Q: How can a small protein grip a site that mixes exposed hydrophobic side chains with loops whose backbone needs hydrogen-bond partners? The target is a DUF2793 domain-containing protein from Devosiaceae.

Target: MIVHDNSILEALLRGATHYLDLGNGAEAAVYYGIDGGAAMLAPNGTRRSGRWVMSSTGYHVDWEGGPSADWQIDIEPGRIGYRDGDGVEKGRVTKIVPGNAIAA

Starting minibinder, 70 residues: MSEEEKKKVEEFLKRVFKKHFPENPKLIDVLLKSPEDGETVLRILKYNAEKRGDKELAKAYEAYLEMIKN

Predicted starting complex, target first:
């Protein structure tokens, strides 16, 4: 089930850190800032910064230096997935915690 | 918690979602099928309800989280 309700989707994102399984043992973490800032800790330890905002289809993220993409969260029994703008699952949520768990 | 109490918690959450989240009123049904997913989602929803001072929603989410502790 795609999360279309803006109240639920925003509550999942704003001020929270999502841990993602990207496949092949690769893990990332993404913080969705209260102020619309975004941060990622990539599997190789590289950090990225960007902006995020609610959109008509879900939410949108602009990473510095790219990429910019639309996202949806899809919740099925046993799987919370990130879907891109083409409907392709790019990661599975393993944990959501309040606050910036990836702050330096 | 008894089976009757668990059913009452589940029914209450279904009413909460139908009332408060009209774009996804049945998301709770998906979450009830997977306690791990339910914990992940409702823990953060509870945090946000508490932060907003929505005591009724926070109570509903806490009741669920207590229900699945076994």
């Amino acid at each position: 089930m795609i999360v279309h309700d803006n109240s639920i989707l925003e509550a999942l994102l704003r001020g929270a850190t999502h841990y993602l399984d990207l496949g092949n043992g690769a893990e990332a973490a993404v913080y969705y800032g209260i102020d619309g800032g975004a941060a990622m800790l990539a599997p190789n330890g590289t950090r990225r910064s960007g902006r995020w905002v609610m959109s008509s289809t879900g939410y949108h993220v602009d990473w510095e230096g790219g990429p910019s993409a639309d996202w949806q969260i899809d919740i099925e029994p046993g799987r919370i997935g990130y879907r891109d703008g083409d409907g392709v699952e790019k990661g599975r949520v393993t944990k959501i915690v309040p606050g910036n768990a990836i702050a330096a | 918690m008894s089976e009757e109490e668990k059913k009452k918690v589940e029914e209450f959450l279904k009413r909460v979602f139908k009332k408060h989240f009209p774009e996804n009123p049945k998301l709770i049904d998906v979450l009830l099928k997977s306690p791990e997913d339910g914990e992940t989602v409702l823990r953060i929803l509870k945090y946000n309800a508490e932060k907003r001072g929505d005591k009724e929603l926070a109570k509903a989410y806490e009741a669920y989280l207590e229900m699945i502790k076994n």

A: It needs to cover the greasy surface without stranding polar groups. Each mutant alters the best binder so far, the baseline. All structures and effects on binding here are computed by a prediction model, not measured.

Q: Binder V41 rests against target L12, while R52 has no steady contact. Is V41A+R52L a stronger binder?

A: No, it is predicted to be far weaker, with no reliable bound arrangement. Alanine may leave a hollow beside target L12, though losing the arginine could also matter.

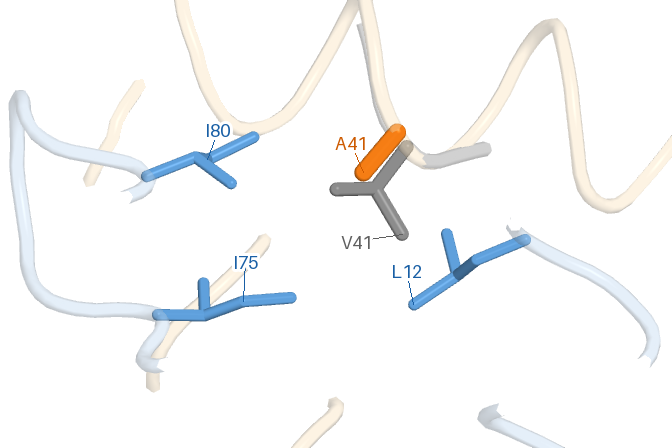
V41A near target L12, I75 and I80, with the old side chain gray, the new one orange and target residues blue. Here and below, any dashes link polar atoms that lie close in one sampled model; the text goes by what most predictions agree on, which may be fewer bonds.

Q: Binder E23 touches target H4 and D5, with a backbone hydrogen bond to D5, and K26 grazes target M1. Does E23K+K26E retain, exceed or fall short of the baseline's binding?

A: It exceeds it in the prediction and becomes the baseline. K23 keeps only its packing against target D5, and E26 settles against target M1. Removing a negative charge beside D5 plausibly helps, but neither substitution is tested alone.

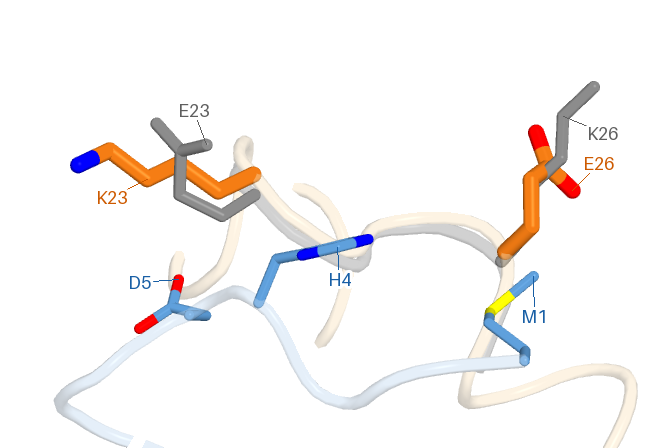
E23K+K26E beside target M1, H4 and D5.

Q: Binder F17 touches target I8, N24 hydrogen-bonds to the backbone of target I2, H4 and D5, and E26 meets target M1. I'm curious whether F17L+N24L+E26D holds the target more firmly.

A: No, far less firmly in the model, which finds no convincing placement. Leucine's side chain cannot make asparagine's hydrogen bonds, a likely cost, although the other substitutions may contribute.

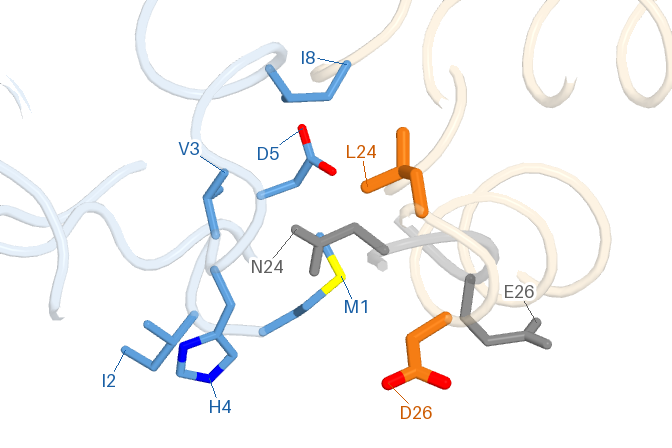
N24L+E26D beside target M1 through D5 and I8.

Q: Binder K33 brushes target P77, and L45 lies against target A11 and L12. Should I worry that K33E+L45I might wreck binding?

A: Yes, binding is predicted to worsen greatly. E33 packs against target P77, but I45 hardly reaches target A11 and loses L12. Isoleucine branches closer to the backbone and may fit poorly; the charge reversal is another suspect.

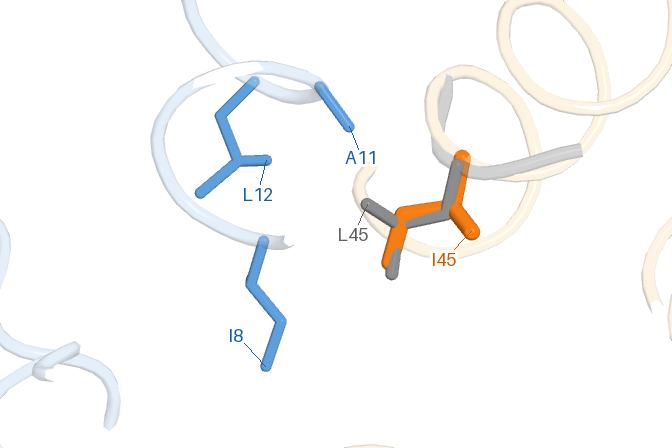
L45I near target I8, A11 and L12.

Q: Binder G38, in helix 3, makes no lasting target contact. Is G38A a stronger binder?

A: Yes, it is predicted to be stronger, and it is carried forward. A38 makes no lasting contact either, so contacts don't explain the gain. Alanine favors helices more than glycine does and may steady this one.

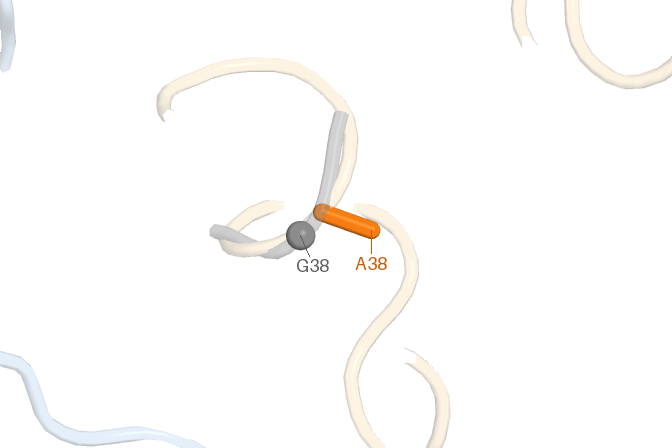
G38A, with no target residue close enough to draw.

Q: Binder D29 in helix 2 and K69 in helix 4 also lack steady contacts. How does D29N+K69A compare with the baseline?

A: It exceeds the baseline's computed binding and replaces it. Neither new residue engages the target. Elsewhere, binder L45 gains target I8, while binder N24, E26 and L27 lose packing against target D5, M1 and V3, respectively. These shifts offer no clear explanation.

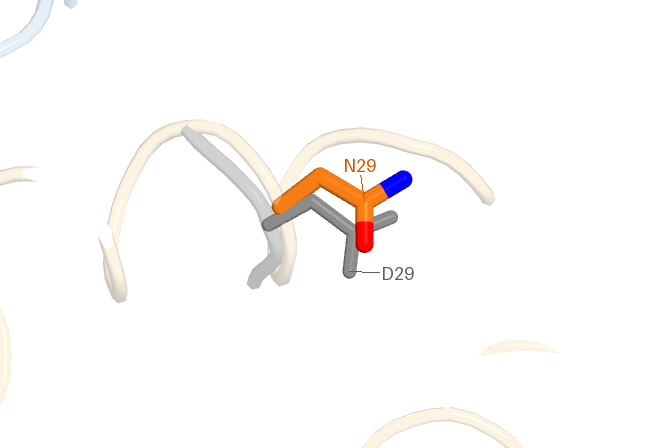
D29N, with no target residue within drawing range.

Q: Binder N24 bonds to the backbone of target I2, H4 and D5, and L45 now touches target I8. Does N24D+L45I leave the target bound more firmly?

A: No, much less firmly, according to the prediction. D24 keeps the bonds to target H4 and D5 but loses I2, perhaps because aspartate lacks asparagine's hydrogen-bond donor. I45 only skims target I8 and A11. Both mutants containing L45I fare badly, but neither isolates it.

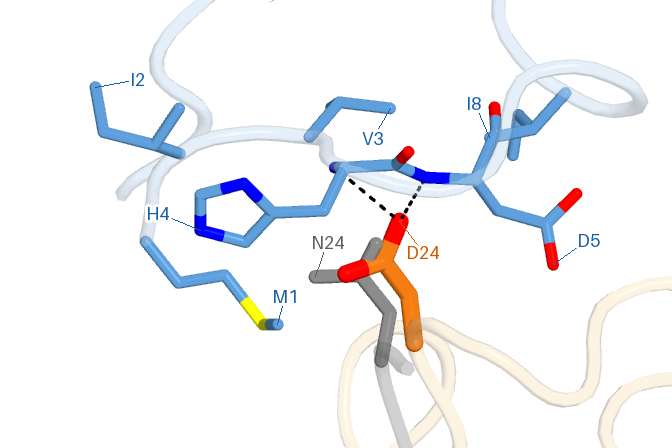
N24D beside target M1 through D5 and I8.

Q: In helix 2, binder V30 covers target I75, E76 and P77, and L31 touches I75 too. I'm worried about V30L+L31Y. Should I be?

A: Yes, expected binding drops sharply, and no trustworthy complex emerges. Both side chains grow, so they may crowd a closely fitting surface.

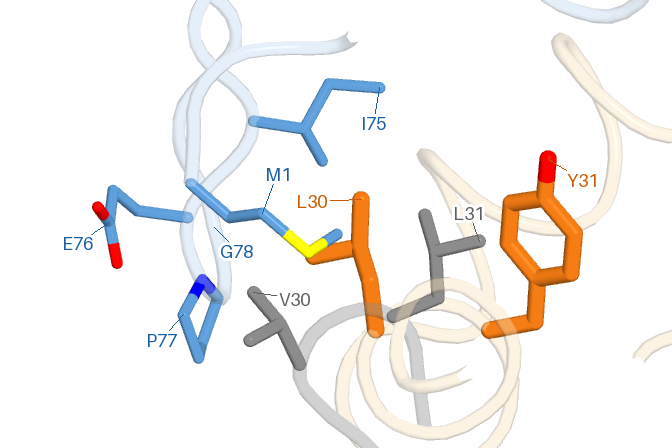
V30L+L31Y near target M1 and I75 through G78.

Q: Binder D54 sits in a loop, and K59 and L65 in helix 4, all without steady target contacts. Is D54S+K59E+L65K a stronger binder?

A: Yes, it is modelled as stronger and becomes the baseline. The new residues stay off the interface. Binder F21 gains target S7, K23 regains the backbone bond to target D5, and N24 shifts its packing from target H4 to D5. Binder F17 and L31 lose their contacts. Any benefit seems indirect.

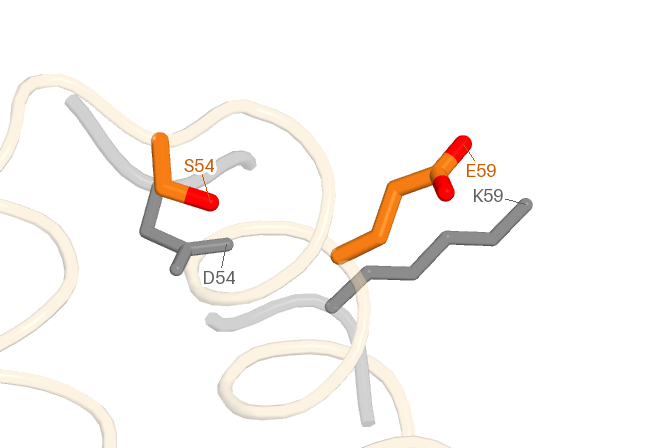
D54S+K59E, with no target residue near enough to show.

Q: Binder I28 has no steady target contact, and by now neither does V41. Does I28V+V41L retain, exceed or fall short of the baseline's binding?

A: It retains it in the model, so the baseline stays. Neither replacement gains a contact, and binder R43 loses its packing against target I96. These conservative hydrophobic swaps appear tolerable.

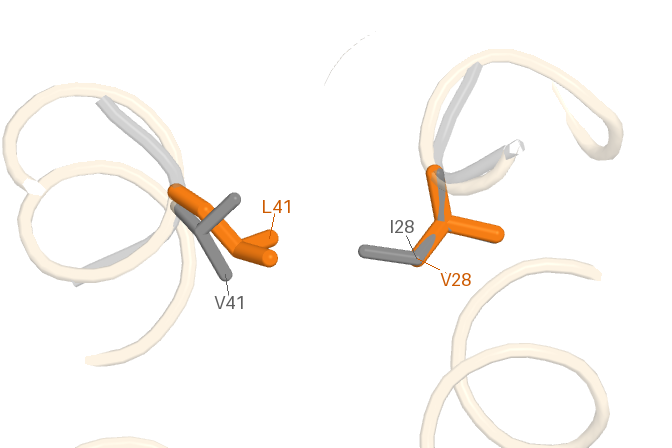
I28V+V41L, with no target residue close enough to draw.

Q: Binder F21 lies against target D5, S7 and I8, and D37 hydrogen-bonds to the backbone of target G78. Would F21Y+D37H grip more firmly?

A: No, about as firmly by prediction, and it is not kept. Y21 preserves the ring's contacts. H37 bonds to the backbone of target E76, G78 and R79 and packs along P77 through I80, so additional contacts need not bring a gain.

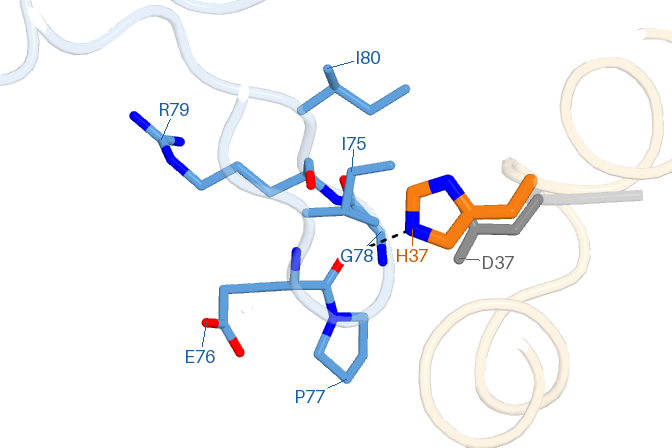
D37H beside target I75 through I80.

Q: Binder K23 touches target H4 and D5, with a backbone bond to D5, and S34 meets target P77. Is K23T+S34L cause for worry?

A: No, it seems to leave predicted binding alone, and the baseline stands. Both loop positions keep their packing partners, though T23 loses the backbone bond, which suggests that bond is dispensable.

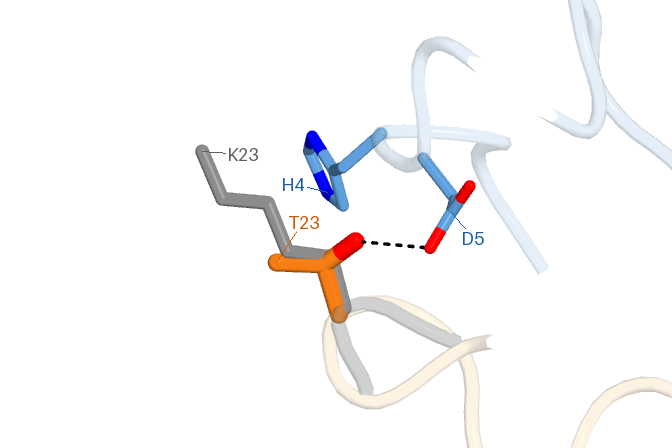
K23T beside target H4 and D5.

Q: Binder F21 covers target D5, S7 and I8, D37 bonds to target G78, and R52 now bonds to target S7. Is F21I+D37Q+R52P a stronger binder?

A: No, it is computed to be far weaker, without a dependable docking position. Proline may distort helix 3 while removing a hydrogen bond, and isoleucine lacks the aromatic face. The individual effects cannot be separated.

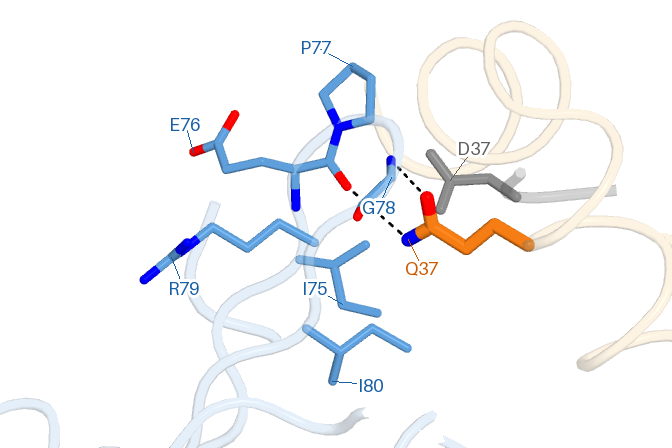
D37Q beside target I75 through I80.

Q: Binder R43 lies across target A11, L12 and I96 and bonds to I96's backbone. N48 bonds to the backbone of target S7, and F21 still covers target D5, S7 and I8. Where does F21Y+R43A+N48F stand against the baseline?

A: Its predicted binding falls short. Y21 loses target D5, A43 merely grazes target A11, and F48 touches target S7, E10 and A11 without the hydrogen bond. Since F21Y is tolerated alongside D37H, the lost helix 3 interactions are the likelier cause.

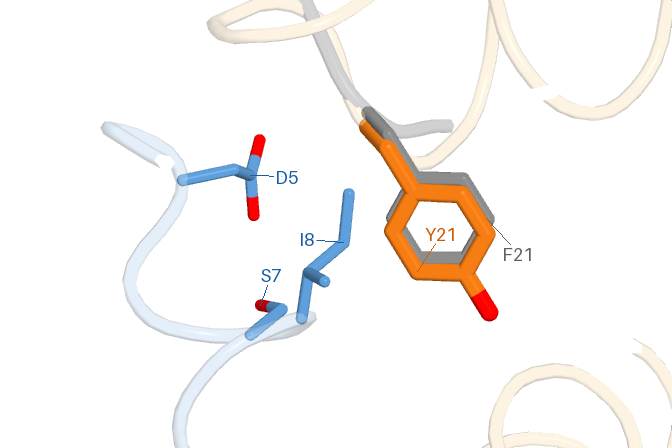
F21Y beside target D5, S7 and I8.

Q: Binder K23 meets target H4 and D5, while Y47 touches target E10 and A11 and hydrogen-bonds to E10. I'm curious whether K23S+Y47M binds more firmly.

A: No, about as firmly in the model, and it is not adopted. S23 keeps lysine's contacts, and M47 keeps only target A11. Binder R43 trades packing against target L12 and I96 for bonds to the backbone of target A11 and R14, which may compensate.

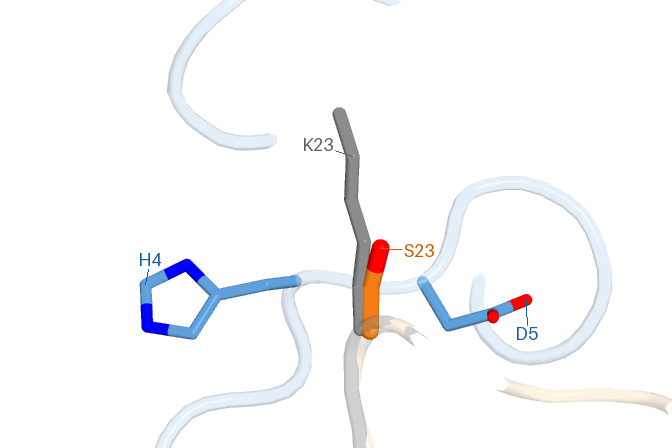
K23S beside target H4 and D5.

Q: Binder L27 nestles among target M1, I8 and I75, K33 touches target P77, and E36 touches target G78. Should I fear for binding with L27H+K33R+E36K?

A: Yes, it is predicted to worsen greatly. R33 and K36 keep the same partners. H27 bonds to the backbone of target M1 and touches M1, V3 and I75, but loses I8. A polar ring probably suits this greasy patch poorly, though the other substitutions may share the blame. A new salt bridge from binder K51 to target E10 does not rescue it.

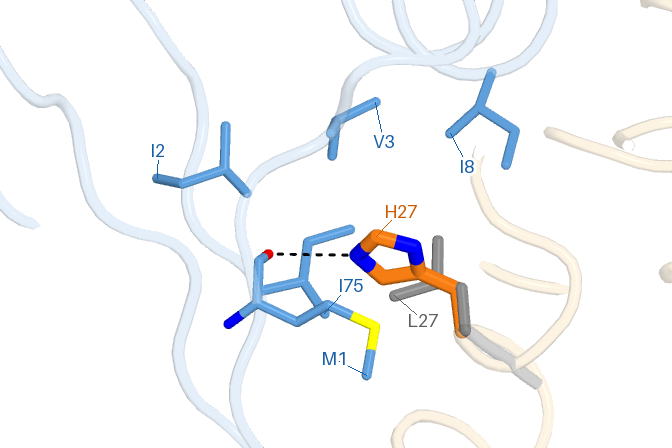
L27H among target M1, I2, V3, I8 and I75.

Q: Binder K33 meets target P77, I44 rests on target I8, and Y47 engages target E10 and A11. Is K33Y+I44E+Y47Q a stronger binder?

A: No, it is expected to be far weaker, and the model cannot place it with confidence. Burying glutamate against target I8 is a plausible penalty, but I44E is not tested alone.

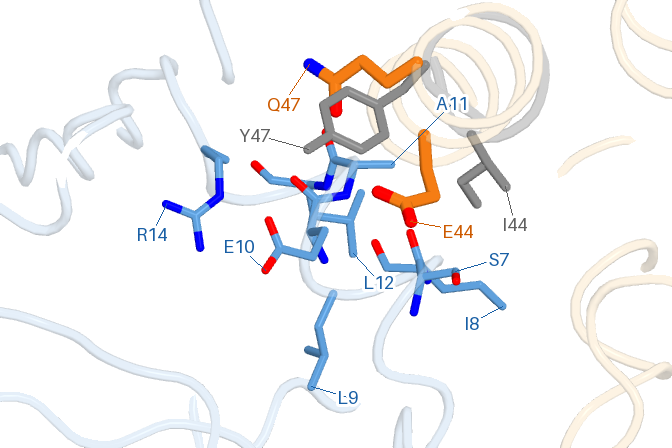
I44E+Y47Q laid onto the earlier design's pose, near target S7 through L12 and R14.

Q: Which design comes out best overall?

A: The one carrying E23K+K26E+D29N+G38A+D54S+K59E+L65K+K69A. It is predicted to bind far better than the start, with a confidently modelled interface.

Final sequence: MSEEEKKKVEEFLKRVFKKHFPKNPELINVLLKSPEDAETVLRILKYNAEKRGSKELAEAYEAYKEMIAN

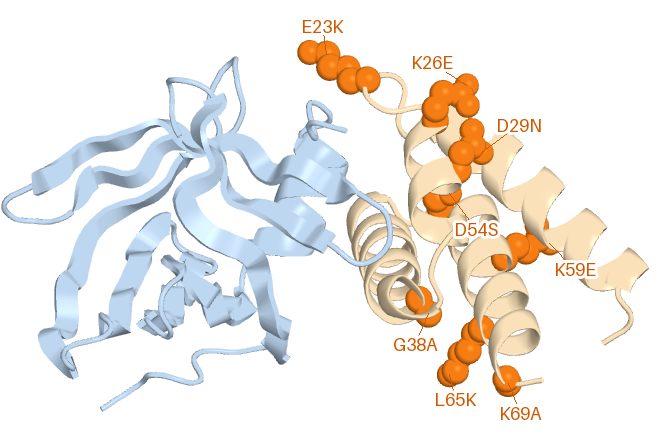
The final complex, with the target pale blue, the binder pale orange and side chains that differ from the start as orange spheres.

Q: What does this target want from a binder?

A: The predictions favor hydrophobic packing bordered by hydrogen bonds to the target's backbone. On the binder, that means an aromatic ring at 21 and aliphatic side chains at 27, 30 and 44, together covering target M1, I8, I75 and P77. They also favor asparagine at 24 for target I2, H4 and D5, a hydrogen-bonding residue at 37 for target G78, and R43 and N48 for target I96 and S7. Binder positions 23, 34 and 47 tolerate some variety, and several gains come from outside the interface, including alanine at 38.

Most substitutions come in groups, so the cautions are inferences. The predictions favor avoiding polar residues at binder positions 27 and 44, extra bulk at 30 and 31, isoleucine at 45, proline in helix 3, and loss of the amide at 24.